The starting design is a helical minibinder of 70 residues, set against a family IA HAD hydrolase from Bacillota. Its third helix makes most of the contacts, with some help from the second. All the structures and binding outcomes here come from computation, so they are predictions and not measurements.

The target sequence: MQNYKMVVFDCDGTLVDSAVMISMLYEGYRKMYPNRKPLPYEHFIPCYFQTDQENCVYLQIPPTDRERFEDICFHQHEKGIDNVKPFSGIDELLIELRTRGYALGIATSRSYDAFYELKNQLTREAFDSFSCIGVKDVVAHTKPAPDVLLYIMRQSGLLPEQLLFVGDSMNDALCAKAAGVAFVWAKWGRITEESLPCRYAVETPQELLTIL

The starting design: MRKLTEEEKEELFEEAKEYLEEKGLEPTFENFLEFLKDYEEKYGEIDFEAKGFFYQKLHKYLIDYEDKNK

Predicted complex (target, then binder):
Amino acid sequence: MQNYKMVVFDCDGTLVDSAVMISMLYEGYRKMYPNRKPLPYEHFIPCYFQTDQENCVYLQIPPTDRERFEDICFHQHEKGIDNVKPFSGIDELLIELRTRGYALGIATSRSYDAFYELKNQLTREAFDSFSCIGVKDVVAHTKPAPDVLLYIMRQSGLLPEQLLFVGDSMNDALCAKAAGVAFVWAKWGRITEESLPCRYAVETPQELLTIL
Amino acid sequence: MRKLTEEEKEELFEEAKEYLEEKGLEPTFENFLEFLKDYEEKYGEIDFEAKGFFYQKLHKYLIDYEDKNK
């Protein structure tokens, strides 16, 4: 019988709708390279799963252009990275989990700087409720390696079977598997039809409450 | 990487608070992370466990600070 004590969340694609970065890349590419052959929106979808360096190679961004390209895509817009919003129902879910007595954790590939931007994207009550924060800065290897979940176990003193990891990507699923932690596929954030190995799959944040 | 004792981890965070107070800097997320960056540049990178401890203390501290100043 499962007795979960902590629910651990990924950030991008799980708590916040980071897929807007795809449209940012699409629009920024058109602005920066108006004389190149136009690329369709679908061309930029793989960038969501790649590093910034991989994206620059993939989009053929010369090294001398990379800083300006990032700036045009993400920082010069009033609605740039600040337009990333939580998925509908996330704040309510987090508060309800705390009311039921679950501890909340974060297992993200974000740096601590990028994680802290979540404070401006969630309500304060929801943001303040995370008690174990696993970011890339506190582990040797990011997901799919188990390091961030192992870190959370060490910080919380909890066993793998007491954690439930909610995520939206193959890296999340593989991280959970490697750590021996039950994985919930948060389908509300999916942008492809790829199925993920998981213990549970839920279509909305509210549906998570039915498995607890 | 430098491994810190539990006592040294506590002392490092207290040093950050004192440094910001002495400089008249607001206790913000950015100012604490800049302190840690400068510390590591001068004395060597601390290990992942010590970084995690510092970030955990910072998170709780900023929550408490904002509550007192509301």

Residues named below with numbers above 100 belong to the target, and the rest to the binder. At one end of the interface, Phe48 lies against the target loop from Asp137 to Ala140. In the middle, Phe29 and Tyr55 meet Tyr112, while His59 sits by Phe127 and Ile133. At the other end, Glu66 and Asp67 form salt bridges with Arg124. Each mutant is compared with the reference, the best design so far.

The first mutant carries F29Y, F48Y and K51E. Phe29 rests on Tyr112, Asp113 and Tyr116, Phe48 covers the loop, and Lys51 grazes Asp137 and Val138. What is the verdict? Strongly detrimental, by prediction, and the complex has no reliable arrangement. The added hydroxyls may not fit, or Glu51 may be repelled by Asp137.

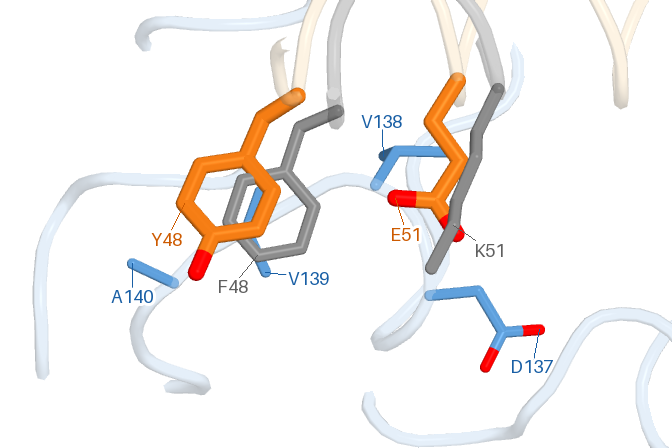
F48Y and K51E beside target residues Asp137 to Ala140, with old side chains in gray, new ones in orange and the target in blue. Each close-up shows one of several predicted models, with close polar atoms joined by dashes; only those that persist from model to model count as bonds in the text.

Next come R2I, F29L and H59Y. Arg2 has no lasting target contact, Phe29 lies on Tyr112, Asp113 and Tyr116, and His59 touches Phe127 and Ile133 while hydrogen bonding to the Phe130 backbone. Does this mutant bind less well than the reference? No, it is predicted to bind better, and it becomes the reference.

Tyr59 keeps the histidine's contacts and adds packing with Phe115, Asp128 and Phe130, hydrogen bonds to the Phe127 and Asp128 backbones, and a backbone hydrogen bond with Tyr112. Leu29 keeps the same neighbors, Ile2 stays off the target, Leu33 eases away from Tyr112, and Asp67 comes near the like-charged Asp128. A larger ring with a polar tip plausibly suits this mix of greasy side chains and exposed backbone, though H59Y is not tested alone.

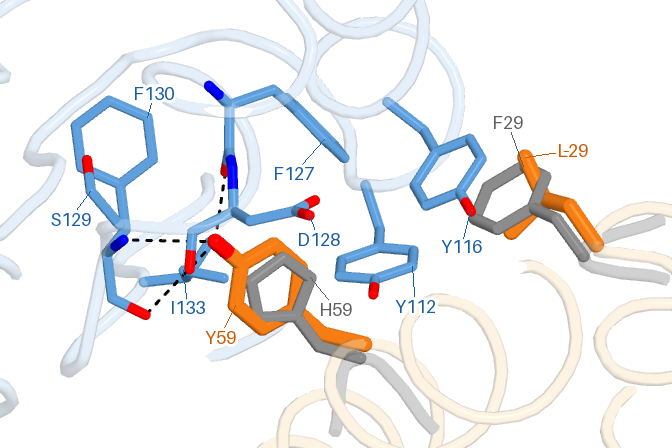
H59Y and F29L with target residues including Tyr112, Phe127, Phe130 and Ile133.

Glu49 forms a salt bridge with Arg154 and a hydrogen bond with Gln155. Tyr55 lies across Tyr112, Asp137 and Val138, with a backbone hydrogen bond to the first, and Ile63 touches Asp128 and bonds to Arg124 through its backbone. Could E49F, Y55L and I63A strengthen binding? No, they likely weaken it.

Phe49 leans on Tyr151 and Arg154 without the charge pairing, Leu55 reaches only Tyr112, and Ala63 shifts toward Tyr116, Lys119 and Arg124. Leu33 and Gln56 gain contacts, but Tyr59 loses part of its network. The lost polar bonds and loop coverage probably outweigh the gains.

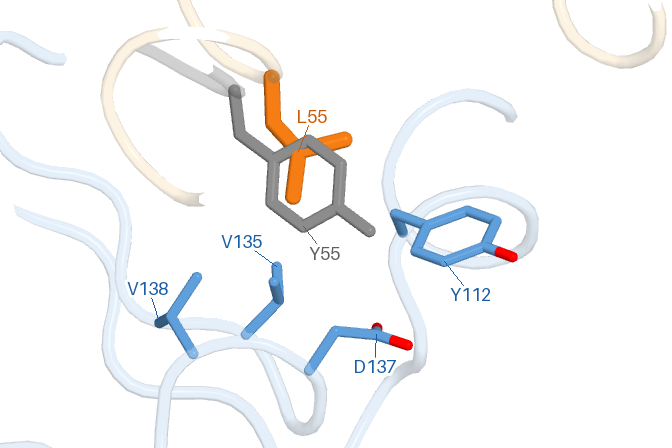
Y55L with target residues Tyr112, Val135, Asp137 and Val138.

F48T shrinks the ring on the loop, and D67A removes an acid that pairs with Arg124 but sits near Asp128. Do they make the binder hold on better? No, predicted binding is far worse, with no dependable pose. Any relief from charge repulsion seems too small to pay for the ring and the salt bridge.

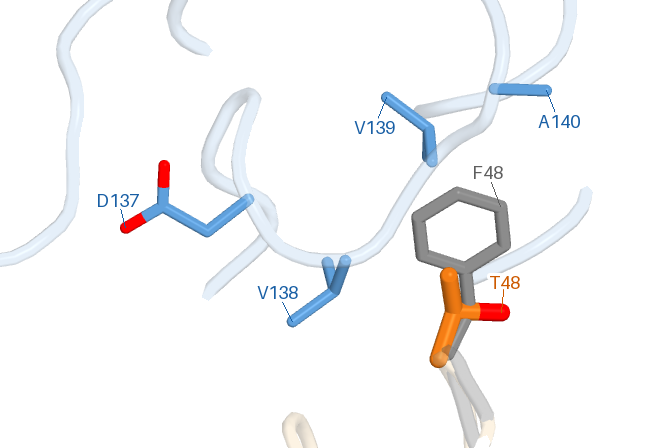
F48T beside the target loop from Asp137 to Ala140.

E49D, Q56N and Y59F each trim a side chain: the partner of Arg154, the glutamine bonded to the Ser131 backbone, and the tyrosine bonded to the backbone around Phe127. Does affinity go up or down? Far down, in the prediction, and the binder's placement becomes uncertain. Shorter polar groups may fall short of their partners, and phenylalanine has no hydroxyl to offer.

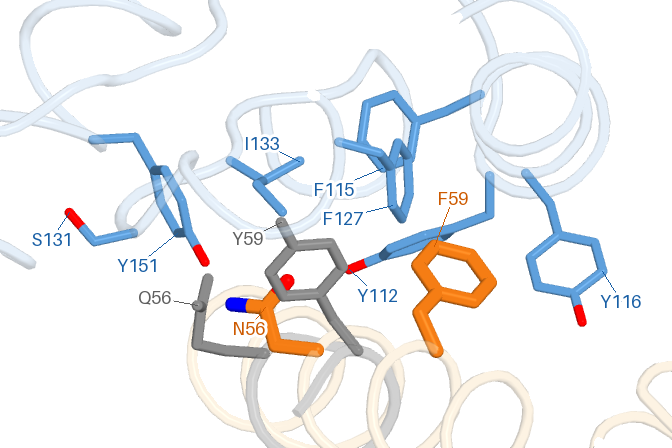
Y59F and Q56N with target residues including Phe115, Phe127, Ser131 and Ile133.

What about F48A, E49M and Q56N, which alter the contacts with the loop, Arg154 and Ser131? The computed verdict is heavily detrimental, and no clear binding mode emerges. Alanine covers little of the loop and methionine cannot form a salt bridge, so either could contribute.

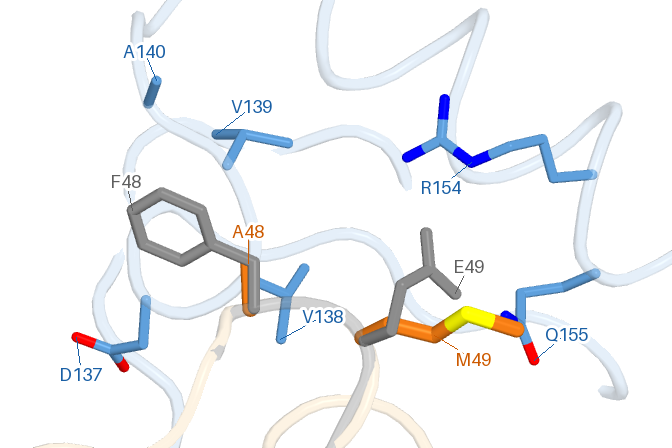
F48A and E49M, overlaid on the reference pose, with target residues Asp137 to Ala140, Arg154 and Gln155.

E49M returns with K51S, changing the partner of Arg154 and Gln155 along with a lysine that only brushes Asp137 and Val138. Does this pair bind less well? Yes, much less well by prediction, with no trustworthy pose. Phe48 is intact here, which suggests that the charges beside it also matter.

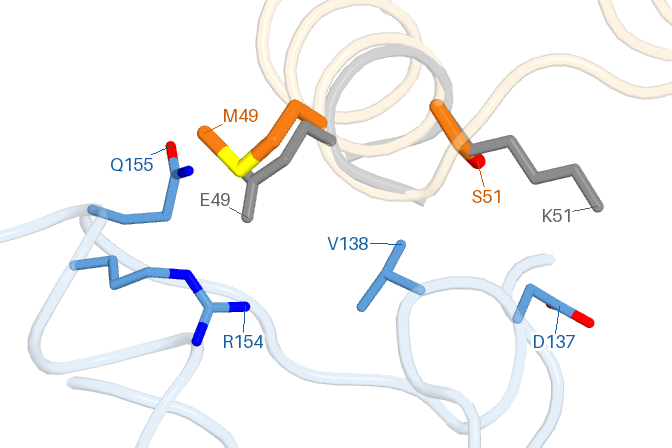
E49M and K51S, overlaid on the reference pose, with target residues Asp137, Val138, Arg154 and Gln155.

Could Y55A and Q56L boost binding, by changing the ring between Tyr112 and the loop and the amide that bonds to Ser131? No, they likely reduce it sharply, and the model cannot settle on a placement. Alanine would leave a gap, and leucine cannot make the hydrogen bond.

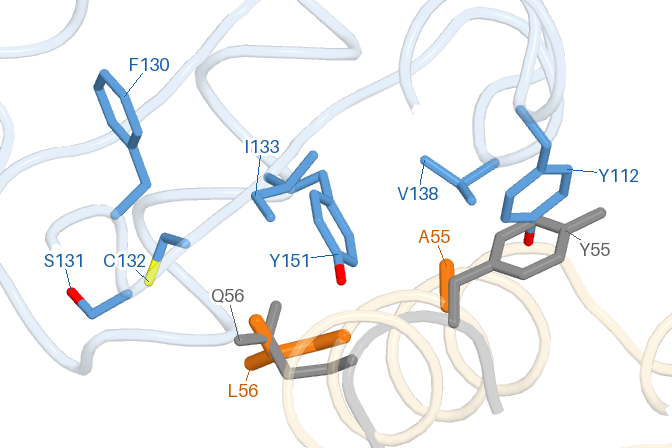
Y55A and Q56L with target residues including Tyr112, Ser131, Ile133 and Val138.

Leu33 skims Tyr112 and Asp113, Tyr59 nestles by Phe127 and Phe130, and Glu66 pairs with Lys119 and Arg124. Do L33F, Y59F and E66M improve things? No, expected binding drops steeply and the pose is unresolved. Added hydrophobic surface apparently does not make up for a missing hydroxyl and charge.

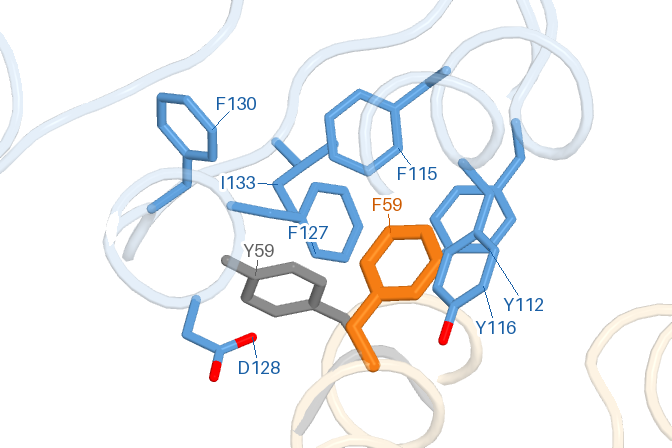
Y59F, overlaid on the reference pose, with target residues including Phe115, Phe127, Asp128 and Phe130.

L29R puts a charge where leucine meets Tyr112, Asp113 and Tyr116, and E66D shortens the acid that reaches Lys119 and Arg124. Which way does affinity move? The prediction is well down, without a credible complex. Arginine may suit the aromatic patch poorly despite nearby Asp113, or aspartate may be too short.

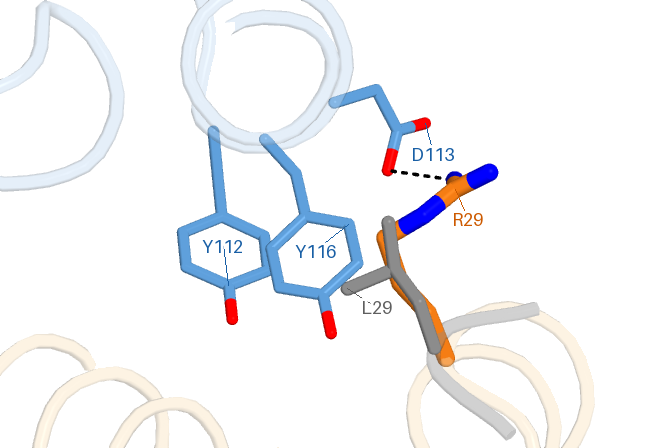
L29R with target residues Tyr112, Asp113 and Tyr116.

L29F restores the original ring by Tyr112 and Tyr116, while F48K puts a lysine on the loop. The verdict? Very detrimental in the model, which finds no stable placement. Phe29 is compatible with the starting pose, so suspicion falls on Lys48, even with Asp137 available as a partner.

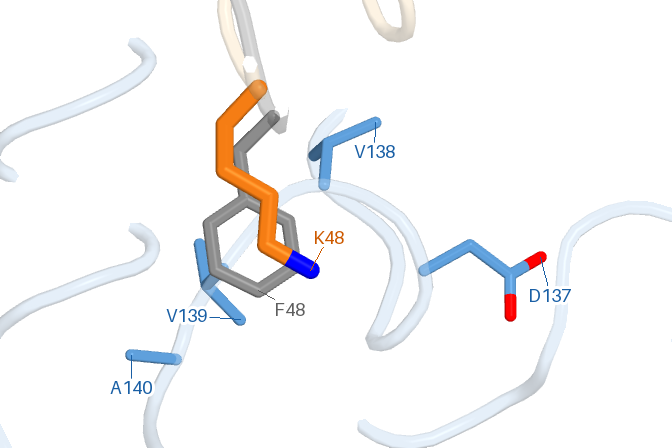
F48K beside target residues Asp137 to Ala140.

L29R, F53E and E66K change the leucine on the tyrosine patch, a ring that just reaches Tyr151, and the acid facing Lys119 and Arg124. Is binding weaker? Yes, it is predicted to be far weaker, with the pose in doubt. Lys66 would face positive charges, and losing Phe53 might also unsettle the binder's fold.

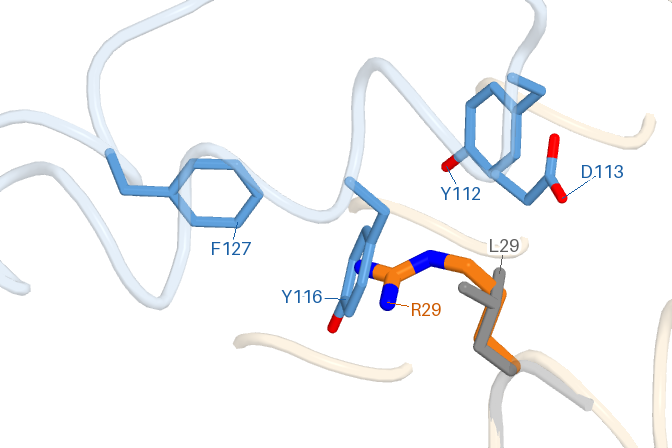
L29R, overlaid on the reference pose, with target residues Tyr112, Asp113, Tyr116 and Phe127.

F48I keeps a hydrophobic group on the loop, and E66D keeps a negative charge by Lys119 and Arg124. Could they raise affinity? No, they likely cut it severely, and no convincing pose remains. Shape or reach seems to matter at one or both sites.

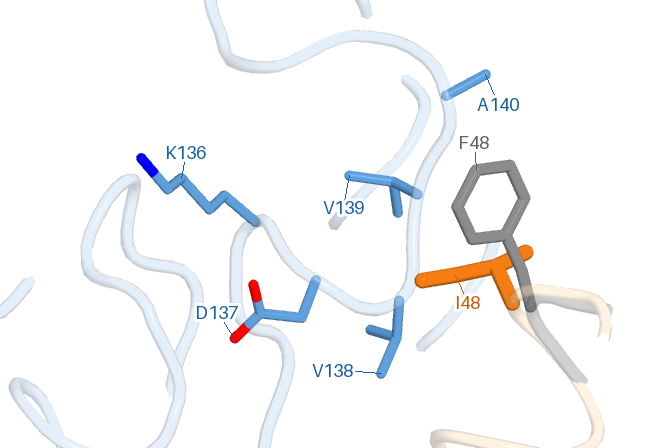
F48I, overlaid on the reference pose, with target residues Lys136 to Ala140.

E34K and K60F replace residues that make no consistent contact with the target. Do they help? Yes, predicted binding goes up, and this mutant becomes the reference. Phe60 now rests on Ser131, while Lys34 stays clear of the target. Leu29 loses touch with Asp113, and Tyr59 gives up its backbone hydrogen bond with Tyr112. The ring probably extends the interface at its edge, though an indirect effect of Lys34 cannot be excluded.

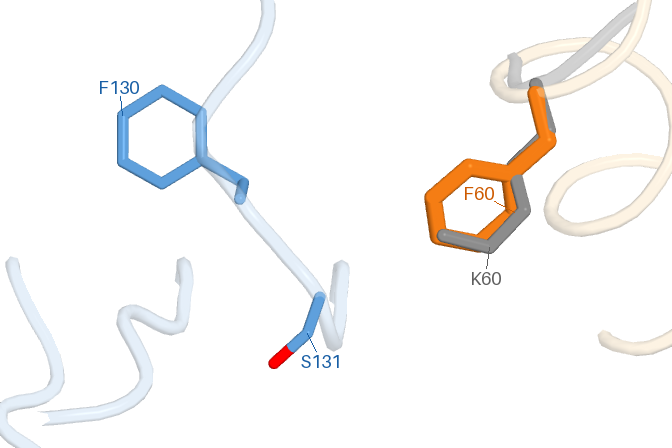
K60F with target residues Phe130 and Ser131.

F48E, Y55L and Y59M replace the rings that meet the loop, Tyr112 and the hollow by Phe127. Is affinity pushed up or down? Far down, as computed, with no well-defined complex. Broad ring contacts are presumably hard to replace, and Glu48 would sit near the like-charged Asp137.

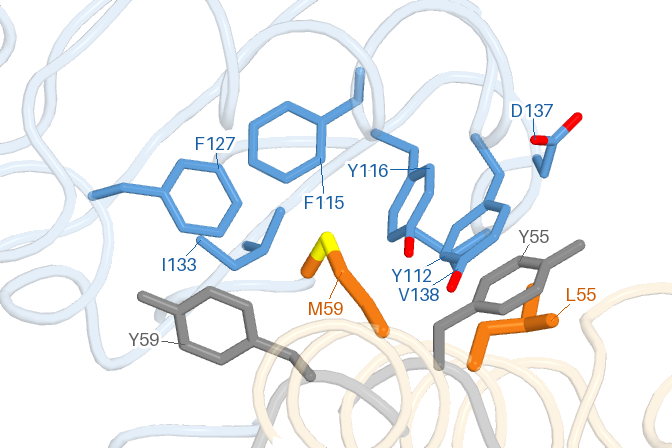
Y59M and Y55L with target residues including Tyr112, Phe127, Ile133 and Val138.

Leu33 lightly touches Tyr112 and Asp113, Glu49 pairs with Arg154, and Tyr55 spans Tyr112 and the loop. What is the verdict on L33S, E49R and Y55K? Predicted to be badly detrimental, with no secure placement. Arg49 could repel Arg154, and lysine lacks tyrosine's flat packing face.

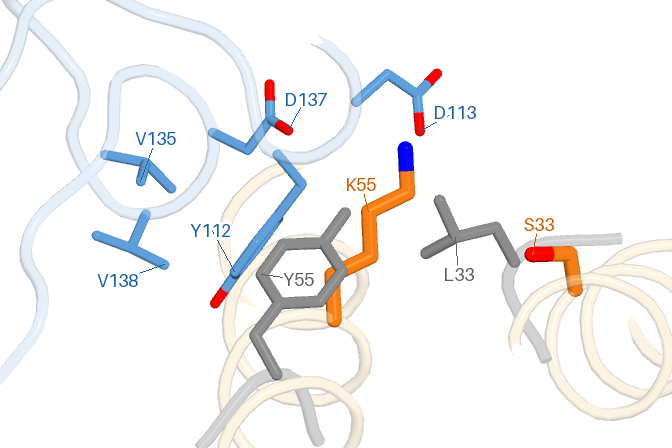
Y55K and L33S with target residues including Tyr112, Asp113, Asp137 and Val138.

Q56T and I63K alter the residue bonded to the Ser131 backbone and the one touching Arg124 and Asp128. Does this mutant bind less well? No, about equally well by prediction, and the reference stays. Thr56 loses the hydrogen bond and only grazes Tyr151 and Gln155. Lys63 still lies against Asp128 but drops the backbone bond to Arg124, and Leu29 regains Asp113. Those hydrogen bonds look dispensable here, so the earlier losses involving Gln56 may owe more to the accompanying replacements.

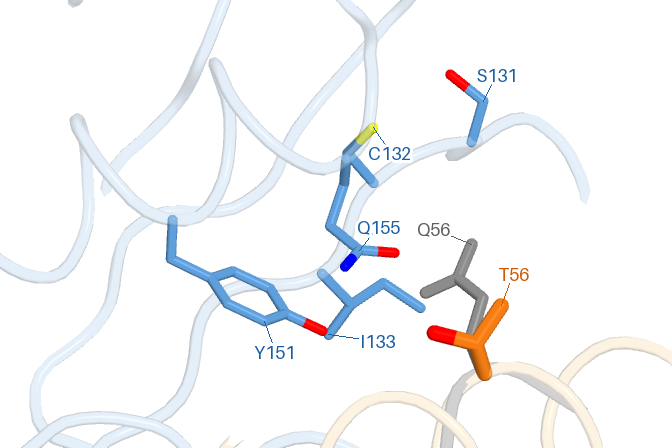
Q56T with target residues including Ser131, Tyr151 and Gln155.

Could F48D, Y59R and L62M boost binding, by changing the contacts with the loop, the Phe127 hollow and Tyr116? No, they likely reduce it greatly, and the binder has no reliable position. Charges in place of packed rings are the likelier cause, leaving the effect of Met62 unknown.

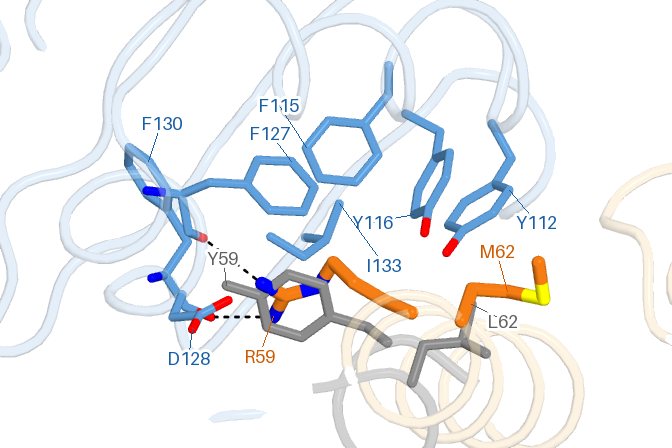
Y59R and L62M with target residues including Phe115, Tyr116, Phe127 and Ile133.

The best design overall carries R2I, F29L, E34K, H59Y and K60F. It is predicted to bind far better than the start, with a confidently modelled interface.

Its sequence: MIKLTEEEKEELFEEAKEYLEEKGLEPTLENFLKFLKDYEEKYGEIDFEAKGFFYQKLYFYLIDYEDKNK

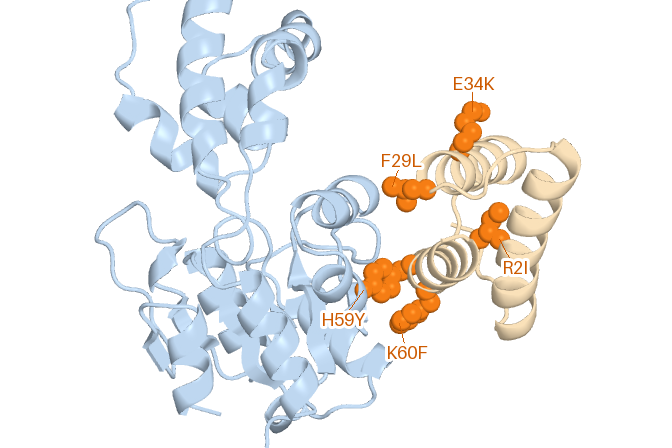
The final complex, with the target in pale blue, the binder in pale orange and the changed side chains as orange spheres.

For this target, the predictions favor a row of aromatic side chains along the binder's third helix: Phe48 on the Asp137 to Ala140 loop, Tyr55 between that loop and Tyr112, Tyr59 packing and hydrogen bonding around Phe127 and Phe130, and Phe60 on Ser131. They favor acids at both ends, with Glu49 facing Arg154, Glu66 facing Lys119 and Arg124, and Asp67 also facing Arg124. Hydrophobic Leu29 and Leu62 cover the patch formed by Tyr112 and Tyr116, while positions 56 and 63 allow some variation.

Because the replacements come in groups, the case for any single position is an inference. Still, the predictions argue against replacing Phe48, shrinking Tyr55, removing the hydroxyl of Tyr59, putting charges into the packed sites, and shortening, neutralizing or reversing the glutamates.